Fitting a minibinder to an aspartate dehydrogenase domain

This site posed a mixed chemical problem: a strand edge offered backbone hydrogen bonds, a neighboring helix exposed greasy side chains, and nearby loops carried polar groups that would need partners if buried. The target was an aspartate dehydrogenase domain-containing protein from an Omnitrophica bacterium. Every structure and binding outcome here came from computation, and none was measured.

Target sequence: MRSIKGITEMITKPGLVNLDFADLKTVMKRGGVAMIGLGEAARIKHCKIYLPSGAVCGIDGILSASIDAIDEVTLVTTKPPKSLGKNYEKRITVFEGNAREAVEKFPRNINVAASLSLAGVGFDRTKVQIVADPVATRINHKILAHGKFGRLRAEVENMPNPNNSKSSYMASLSAIATLKKIINPIQIGA

Starting binder: MSKEEQMKKDAEEAIELLKEFRETAGKYPGENIKFAGYDNLIKETDPKLIKEAIEELLKELRERMQ

Folding the sequences together gives this model.
Amino acid sequence: MRSIKGITEMITKPGLVNLDFADLKTVMKRGGVAMIGLGEAARIKHCKIYLPSGAVCGIDGILSASIDAIDEVTLVTTKPPKSLGKNYEKRITVFEGNAREAVEKFPRNINVAASLSLAGVGFDRTKVQIVADPVATRINHKILAHGKFGRLRAEVENMPNPNNSKSSYMASLSAIATLKKIINPIQIGA
Amino acid sequence: MSKEEQMKKDAEEAIELLKEFRETAGKYPGENIKFAGYDNLIKETDPKLIKEAIEELLKELRERMQ
């Protein structure tokens, strides 16, 4: 009851605070029980929560596939070593785990990991690999999924932001596109 | 002002504009709207681009509601 009340207050206090990454981390750490509580509170209070997909594509396919069983979902993020603040001379997997673990260690992956996990199989079942590749010049996000629906492979090779070369331009565009969706009378995609 | 300080200022302004957008969009049809993950995206990507886009979207949203 007290943890549900805290989650409810994140929804019922309109106009005061956006859900920041600390709030998302709190929900992610508590897993499926916290997400059920957040979704129920949002439904009861007629509250809509908008989370941009960031620098990834394929979320519409994952949303469609999640209507039925999905066997496996993996996010592979490949980055230049410079983006990870270290000089690697060889391609190396610097993280392998689930989305819950990845969110704590890699702040810049939070939006992608959260969006994919919420659209799909949740934070514990979504597999995440983060790869440093010295020949990579751009950040690449790849979603691999399969299940009764078939197989999905979605990949975005991102151009850097002009004013922040460590980040992906599509992430900025995703934030803007999400806002445009709110005011657009024609809704496209799942 | 340094480039780093300017980016920080742009991010703060973008966050305030986002709050205004949320309040404006929530008035019609009386919905409570929340944005998740925007603080990080604004701060870590391109706060000037996002700020300018929100200004334009706010103008469009207000026009629709009139």
């Amino acid at each position: 009851m007290r943890s549900i009340k805290g989650i409810t207050e994140m929804i019922t206090k309109p106009g005061l605070v956006n859900l920041d990454f600390a709030d998302l981390k709190t929900v992610m750490k508590r897993g499926g029980v916290a997400m059920i509580g957040l979704g129920e509170a949002a439904r009861i209070k007629h509250c809509k929560i908008y989370l941009p997909s960031g620098a990834v594509c394929g979320i519409d396919g994952i949303l469609s596939a999640s209507i039925d069983a999905i066997d496996e979902v993996t996010l592979v993020t490949t980055k230049p070593p410079k983006s990870l603040g270290k000089n690697y001379e060889k391609r190396i997997t610097v993280f392998e785990g689930n989305a819950r673990e990845a969110v704590e260690k890699f702040p810049r992956n939070i939006n992608v990991a959260a969006s994919l996990s919420l659209a799909g199989v949740g934070f514990d079942r979504t597999k995440v690999q983060i790869v440093a590749d010295p020949v990579a010049t751009r950040i690449n996000h790849k979603i691999l999924a399969h299940g009764k629906f078939g197989r999905l492979r979605a990949e975005v090779e991102n151009m850097p932001n002009p004013n922040n070369s460590k980040s992906s331009y599509m992430a900025s565009l995703s934030a803007i596109a999400t806002l445009k969706k709110i005011i657009n009378p024609i809704q496209i995609g799942a | 002002m340094s480039k780093e300080e300017q980016m920080k200022k742009d991010a703060e302004e973008a966050i305030e504009l986002l709050k205004e957008f949320r309040e404006t969009a929530g008035k019609y049809p009386g919905e409570n709207i929340k944005f998740a993950g925007y603080d990080n995206l604004i701060k870590e990507t391109d706060p000037k681009l996002i700020k300018e886009a929100i200004e334009e979207l706010l103008k469009e949203l207000r026009e629709r509601m009139q």

The 66-residue binder had two helices, with a short strand and a long loop between them. A script chose the mutations, and each trial was built on the running best.

1. Binder Ile42, in the long loop, was changed to Pro. The isoleucine had no steady contact with the target. Relative to the running best, the mutant was predicted to bind worse, and it was dropped. It had no reliable docked position. Proline restricts the backbone and may have disturbed the loop, but the contacts offered no explanation.

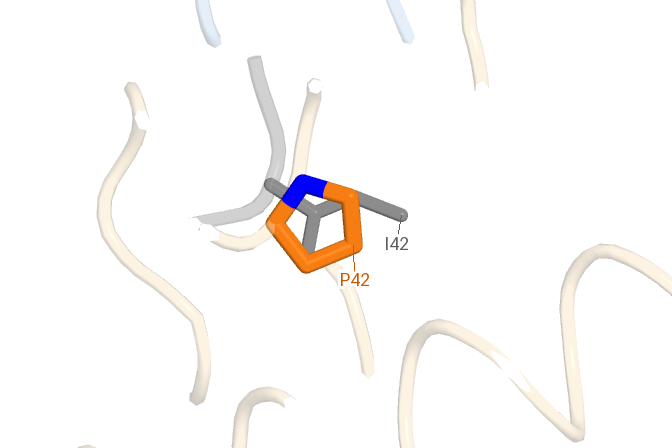
Ile42 to Pro, laid onto the earlier pose, with the old side chain gray and the new one orange; target residues, blue in close-ups, are too distant to be drawn. Each close-up shows one of several predicted models, with close polar atoms joined by dashes; a bond that most other predictions lack is treated as absent in the text.

2. Binder Lys8 to Glu reversed a charge in the first helix, at a position with no lasting target contact. The predicted effect on binding was favorable, and this became the running best. Glu8 made no contact either, but binder Met7 now met target Asn164, Tyr38 met target Thr178, and Asp46 hydrogen-bonded to the backbone of target Asn163. Any benefit was presumably indirect.

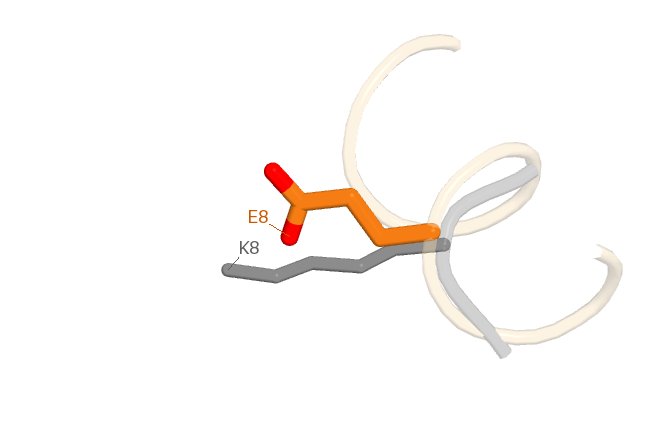
Lys8 to Glu, with no target residue near enough to draw.

3. Binder Ile50, in the second helix, rested against target Ser172 and was changed to Pro. Honestly, the mutant looked like a large step backward in predicted binding. No dependable pose emerged. Proline lacks the amide hydrogen that a helix uses for its own bonding, so it may have distorted this one.

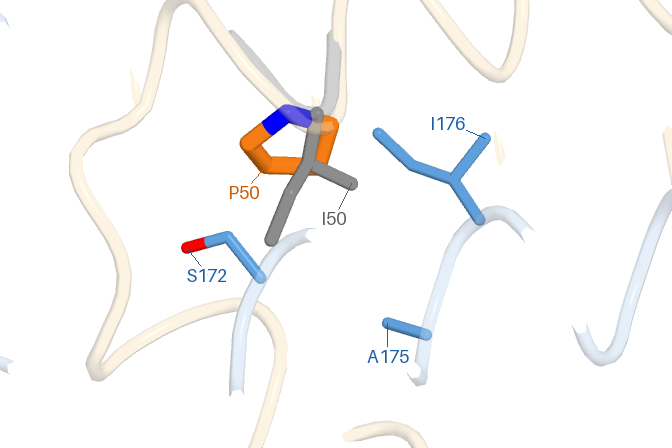
Ile50 to Pro, laid onto the earlier pose, with target Ser172, Ala175 and Ile176.

4. Binder Glu44 to Gln removed a loop charge. The glutamate had formed a salt bridge with target Arg108 and a backbone hydrogen bond to target Asn164. Introduced into the running best, the mutation produced essentially no net change in predicted binding and was not kept. Gln44 retained the backbone bond without the salt bridge, suggesting that the charge pair was worth little, as is common near water.

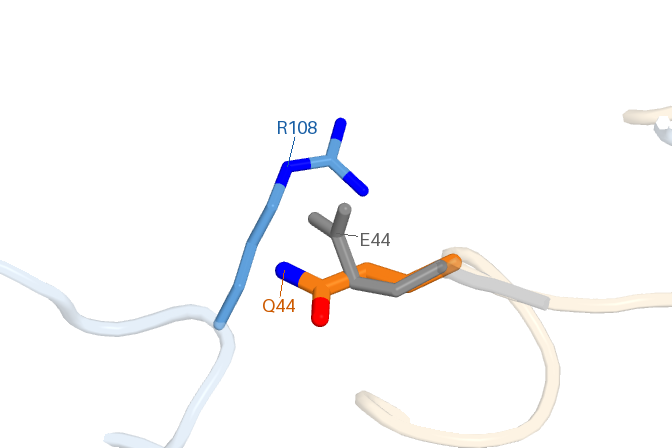
Glu44 to Gln, with target Arg108.

5. Binder Arg22 to Leu, in the first helix, came with Ile50 to Met. Arg22 had grazed target Leu16, Val17 and Asn18, while Ile50 lay against target Ser172. The variant's modelled grip loosened greatly. Leu22 made no steady contact, and Met50 reached target Ser172, Ala175 and Ile176. The binder shifted, however, and its strand lost contacts with target Ile11 and Leu19. The longer methionine may have displaced it, though neither mutation was tested alone.

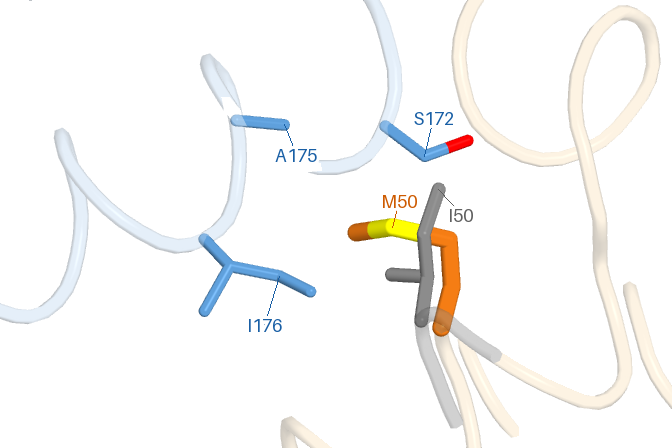
Ile50 to Met, with target Ser172, Ala175 and Ile176.

6. Binder Thr45 to Ser removed a methyl group from the loop. The threonine had leaned on target Ser167, hydrogen-bonded to Ser172, and made backbone hydrogen bonds to Asn164 and Ser167. Relative to the running best, the mutant was predicted to bind better, and it was carried forward. Ser45 kept those bonds and settled against Ser172. Binder Asn40 gained contacts with target Pro107, Ile110 and Asn111, although binder Ala36 and Glu44 lost contacts. The smaller side chain probably let the loop reseat itself.

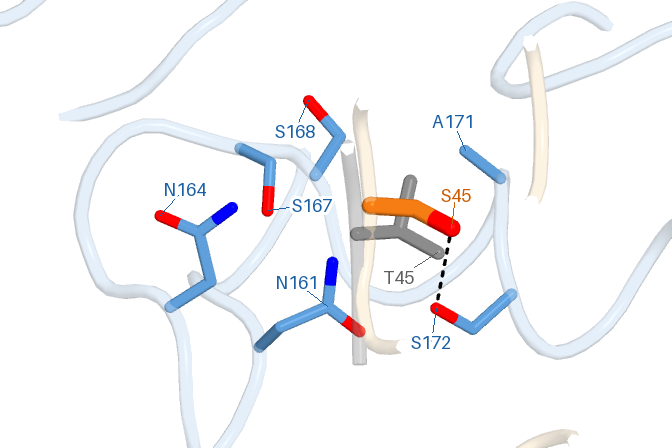
Thr45 to Ser, with target residues including Asn164, Ser167 and Ser172.

7. Binder Lys34, in the strand, was changed to Ala. It had touched target Cys47 and paired its backbone with target Lys48 and Tyr50. The computed effect was negligible, so the lysine stayed. Ala34 lost the Cys47 contact but preserved the pairing, suggesting that the backbone did the useful work here.

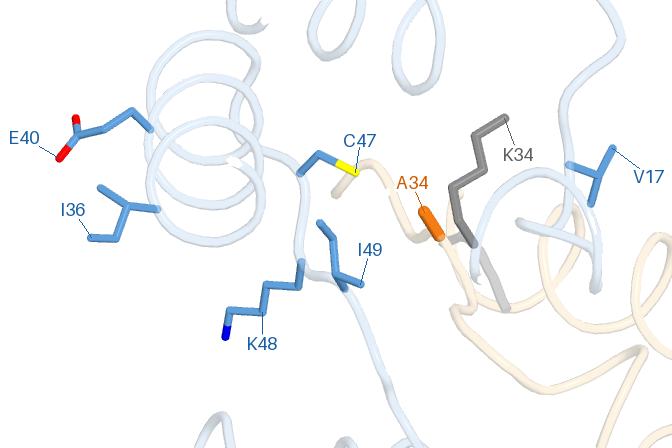
Lys34 to Ala, with target residues including Cys47 and Lys48.

8. Binder Leu41 to Ala shortened a loop side chain nestled among target Pro52, Asn111, Ala171 and Ala175. Honestly, this looked like a step backward in the prediction. Ala41 only brushed Pro52, Asn111 and Ala175, and a new contact between binder Glu60 and target Ile183 did not compensate. A methyl group probably left this largely nonpolar hollow underfilled.

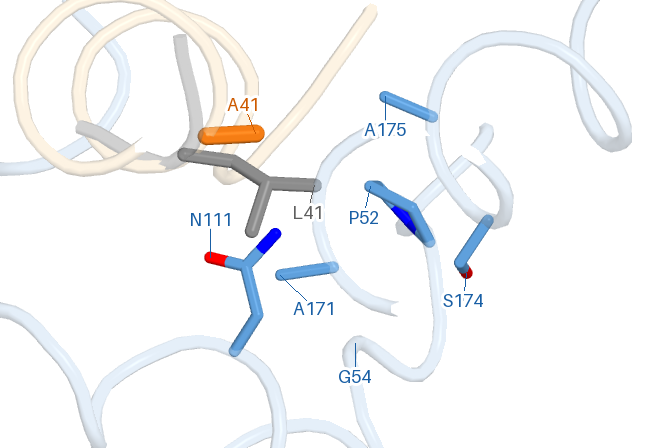
Leu41 to Ala, with target residues including Pro52, Asn111, Ala171 and Ala175.

9. Binder Ile42 to Pro was tried again, now alongside the inherited Glu8 and Ser45. The isoleucine still had no steady target partner. Introduced into the running best, proline produced a large loss in predicted binding. Again the pose was uncertain, and the contacts gave no reason.

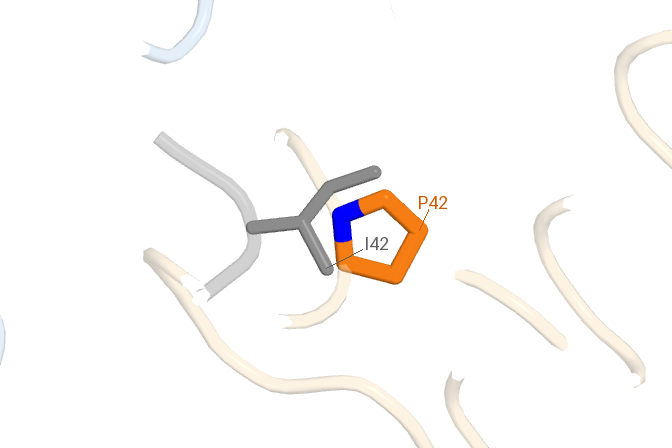
Ile42 to Pro, with no target residue within drawing range.

10. Binder Asn40 to Phe was combined with Leu57 to Gln. In the loop, Asn40 had touched target Ile110 and hydrogen-bonded to Asn111 and the Pro107 backbone. In the second helix, Leu57 had covered target Leu179, Lys180 and Ile183. The predicted grip loosened sharply. Phe40 lay against target Phe21 and Arg108, while Gln57 kept only Lys180. Other contacts were traded, with binder Leu18 leaving target Leu179. Losing either the hydrogen bonds or the greasy cover could have been responsible.

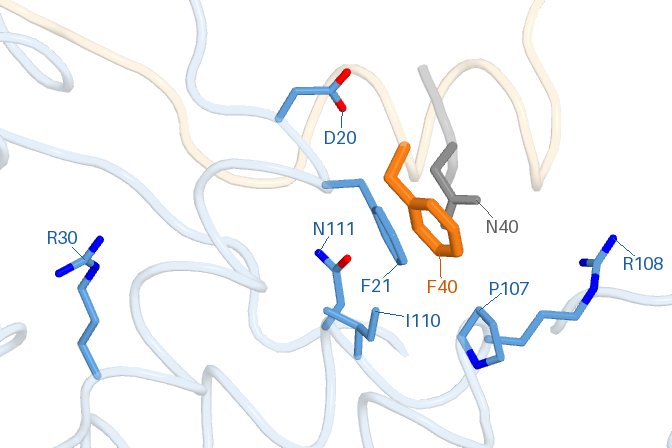
Asn40 to Phe, with target residues including Phe21, Pro107, Arg108 and Asn111.

11. Binder Leu41 to Lys put a charge at the position that contacted target Pro52, Asn111, Ala171 and Ala175. Relative to the running best, it was expected to bind far worse. The model could not place the binder with confidence. Burying an ammonium group without an acidic partner was probably too costly.

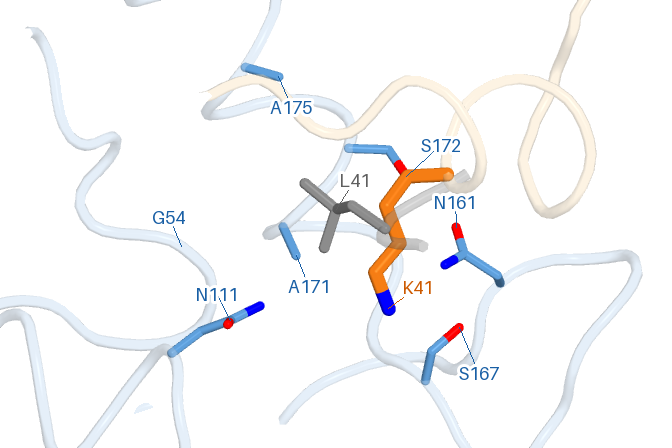
Leu41 to Lys, with target residues including Asn111, Ala171 and Ala175.

12. Binder Phe35, in the strand, was changed to Gln. Its ring had sat against target Tyr50, Leu179 and Ile182, spanning the target's strand and helix. The predicted effect was strongly unfavorable, and no trustworthy pose remained. A polar amide was likely a poor substitute for a broad, nonpolar ring.

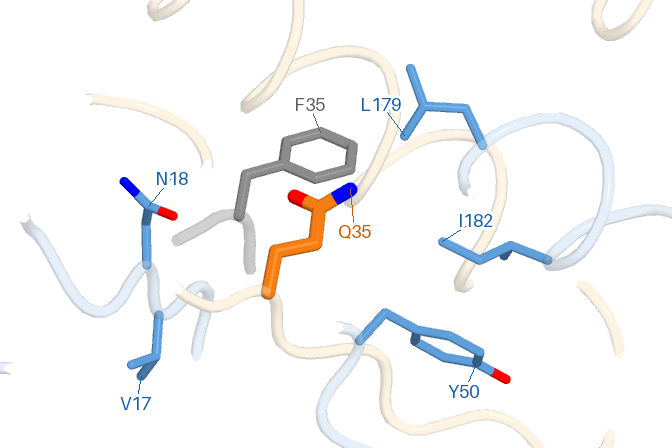
Phe35 to Gln, with target residues including Tyr50, Leu179 and Ile182.

13. Binder Lys3, near the start of the first helix, only skimmed target Asn163 and was changed to Met. Honestly, the mutant looked like a wash in the prediction, and it was set aside. Met3 found no steady partner, so this position seemed peripheral.

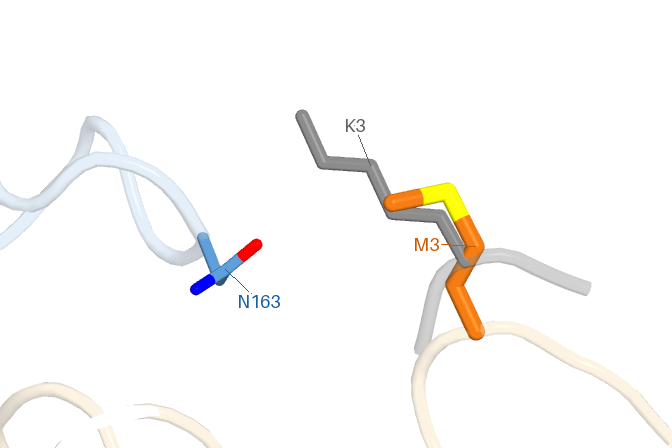
Lys3 to Met, with target Asn163.

14. Binder Phe21 to Ile replaced a first-helix ring that lay across target Leu179, Ile182 and Ile183. Introduced into the running best, it produced a loss in computed binding. Ile21 just reached Ile182, and binder Asp39 picked up target Gly31. Isoleucine was greasy but apparently too short to cover the patch.

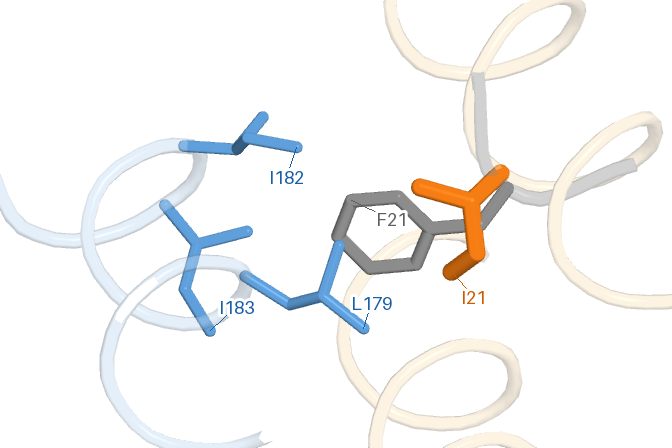
Phe21 to Ile, with target Leu179, Ile182 and Ile183.

15. Binder Phe35 to Met put a flexible, nonpolar chain in place of the ring that touched target Tyr50, Leu179 and Ile182. The modelled grip loosened drastically, leaving no convincing pose. Together with the glutamine result, this suggested that the ring's size and flat shape mattered beyond its greasiness.

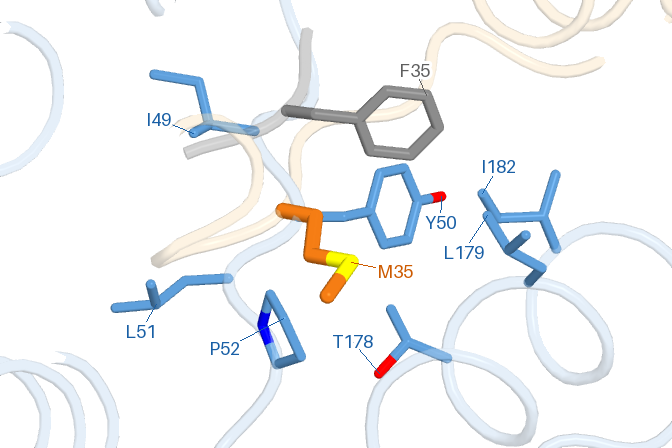
Phe35 to Met, laid onto the earlier pose, with target residues including Tyr50, Leu179 and Ile182.

16. Binder Leu41 to Val shortened the side chain lodged among target Pro52, Asn111, Ala171 and Ala175. Relative to the running best, it was predicted to bind far worse. Val41 made only glancing contacts, binder Asn40 lost target Pro107 and Ile110, and binder Glu44 left target Arg108. Size alone could not explain a heavier loss than with alanine; branching next to the backbone may also have strained the loop.

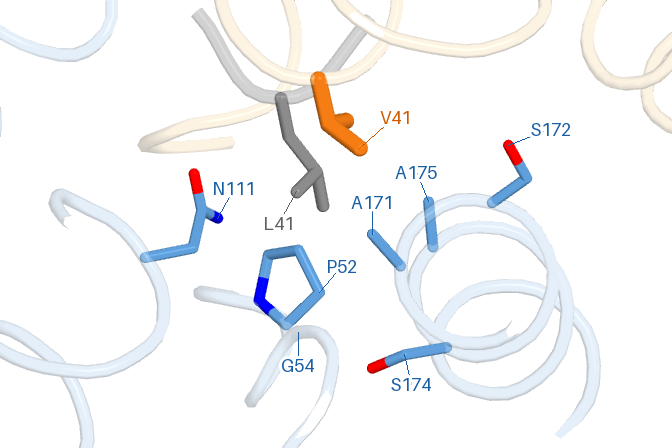
Leu41 to Val, with target residues including Pro52, Asn111, Ala171 and Ala175.

17. Binder Pro29 to Asn, at the end of the first helix, was paired with Ile42 to Pro. Neither original residue had a steady target contact. The predicted effect was favorable, and both were carried forward. Asn29 hydrogen-bonded to the backbone of target Ile182, and the Pro42 backbone bonded to target Asn164. Binder Glu31 and Ile50 gained contacts, while binder Phe21, Tyr38 and Asn40 lost some. This variant differed from trial 9 only by Asn29, which apparently made the proline tolerable, perhaps by securing the binder's position. Whether Pro42 itself helped remained unknown.

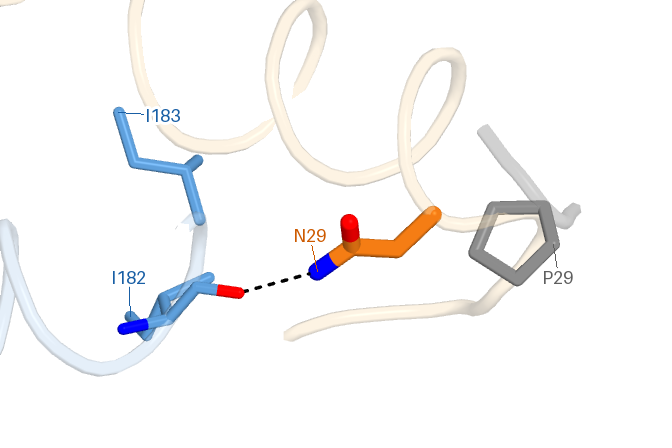
Pro29 to Asn, with target Ile182 and Ile183.

18. Binder Glu44 to Trp placed a large ring in the loop. By now the glutamate only brushed target Pro107, Arg108, Asn111, Ser167, Ser168 and Ala171. Honestly, the mutant looked like an improvement in predicted binding, and it was kept. Trp44 lay against target Ala171 and Ala175. Since glutamine had changed little earlier, the gain probably came from covering these small nonpolar residues rather than from removing the charge.

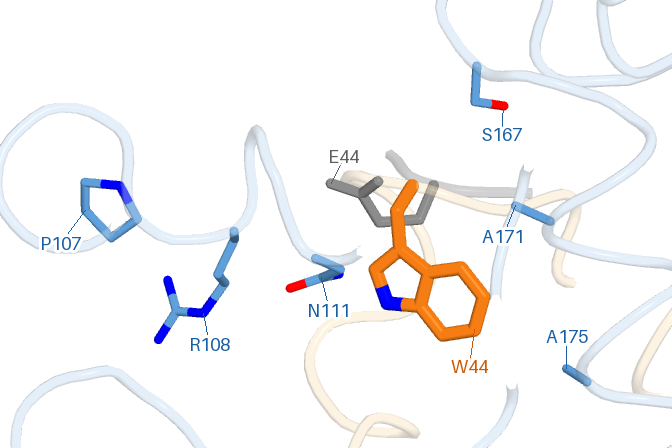
Glu44 to Trp, with target residues including Ala171 and Ala175.

The overall best design carried Lys8 to Glu, Pro29 to Asn, Ile42 to Pro, Glu44 to Trp and Thr45 to Ser. It was predicted to bind far better than the start, with a confidently modelled interface.

Final binder: MSKEEQMEKDAEEAIELLKEFRETAGKYNGENIKFAGYDNLPKWSDPKLIKEAIEELLKELRERMQ

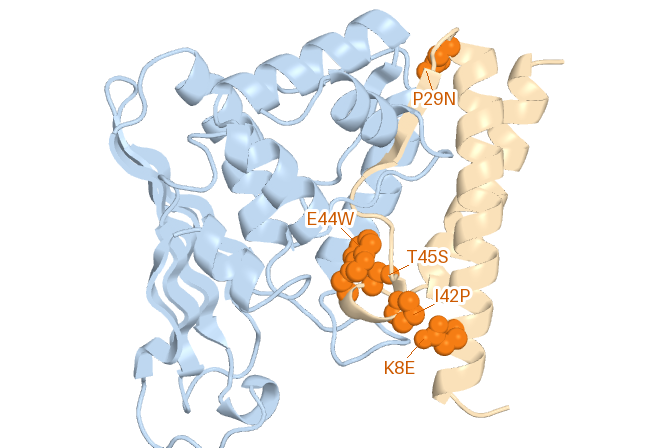
The whole final complex, with the target pale blue, the binder pale orange and the side chains that differ from the start as orange spheres.

The predictions favored a binder that paired its strand with target Lys48 and Tyr50 and covered the nonpolar helix face around target Leu179, Ile182 and Ile183. That face preferred aromatic rings at binder positions 21 and 35, with binder Leu18, Tyr38, Ile54, Leu57 and Leu61 completing the cover. Near target Ala171 and Ala175, the models favored Trp at binder position 44. They also preferred Leu at position 41, although it was no longer a steady contact in the final model. At the polar margins, they favored a small Ser45 beside target Asn164 and Ser167, and Asn29 reaching the target Ile182 backbone, at least in company with Pro42.

The predictions argued against replacing either phenylalanine with a smaller side chain, shortening or charging Leu41, putting proline at position 50, or introducing Pro42 without Asn29. The lysine side chains at binder positions 3 and 34, and the salt bridge to target Arg108, appeared dispensable.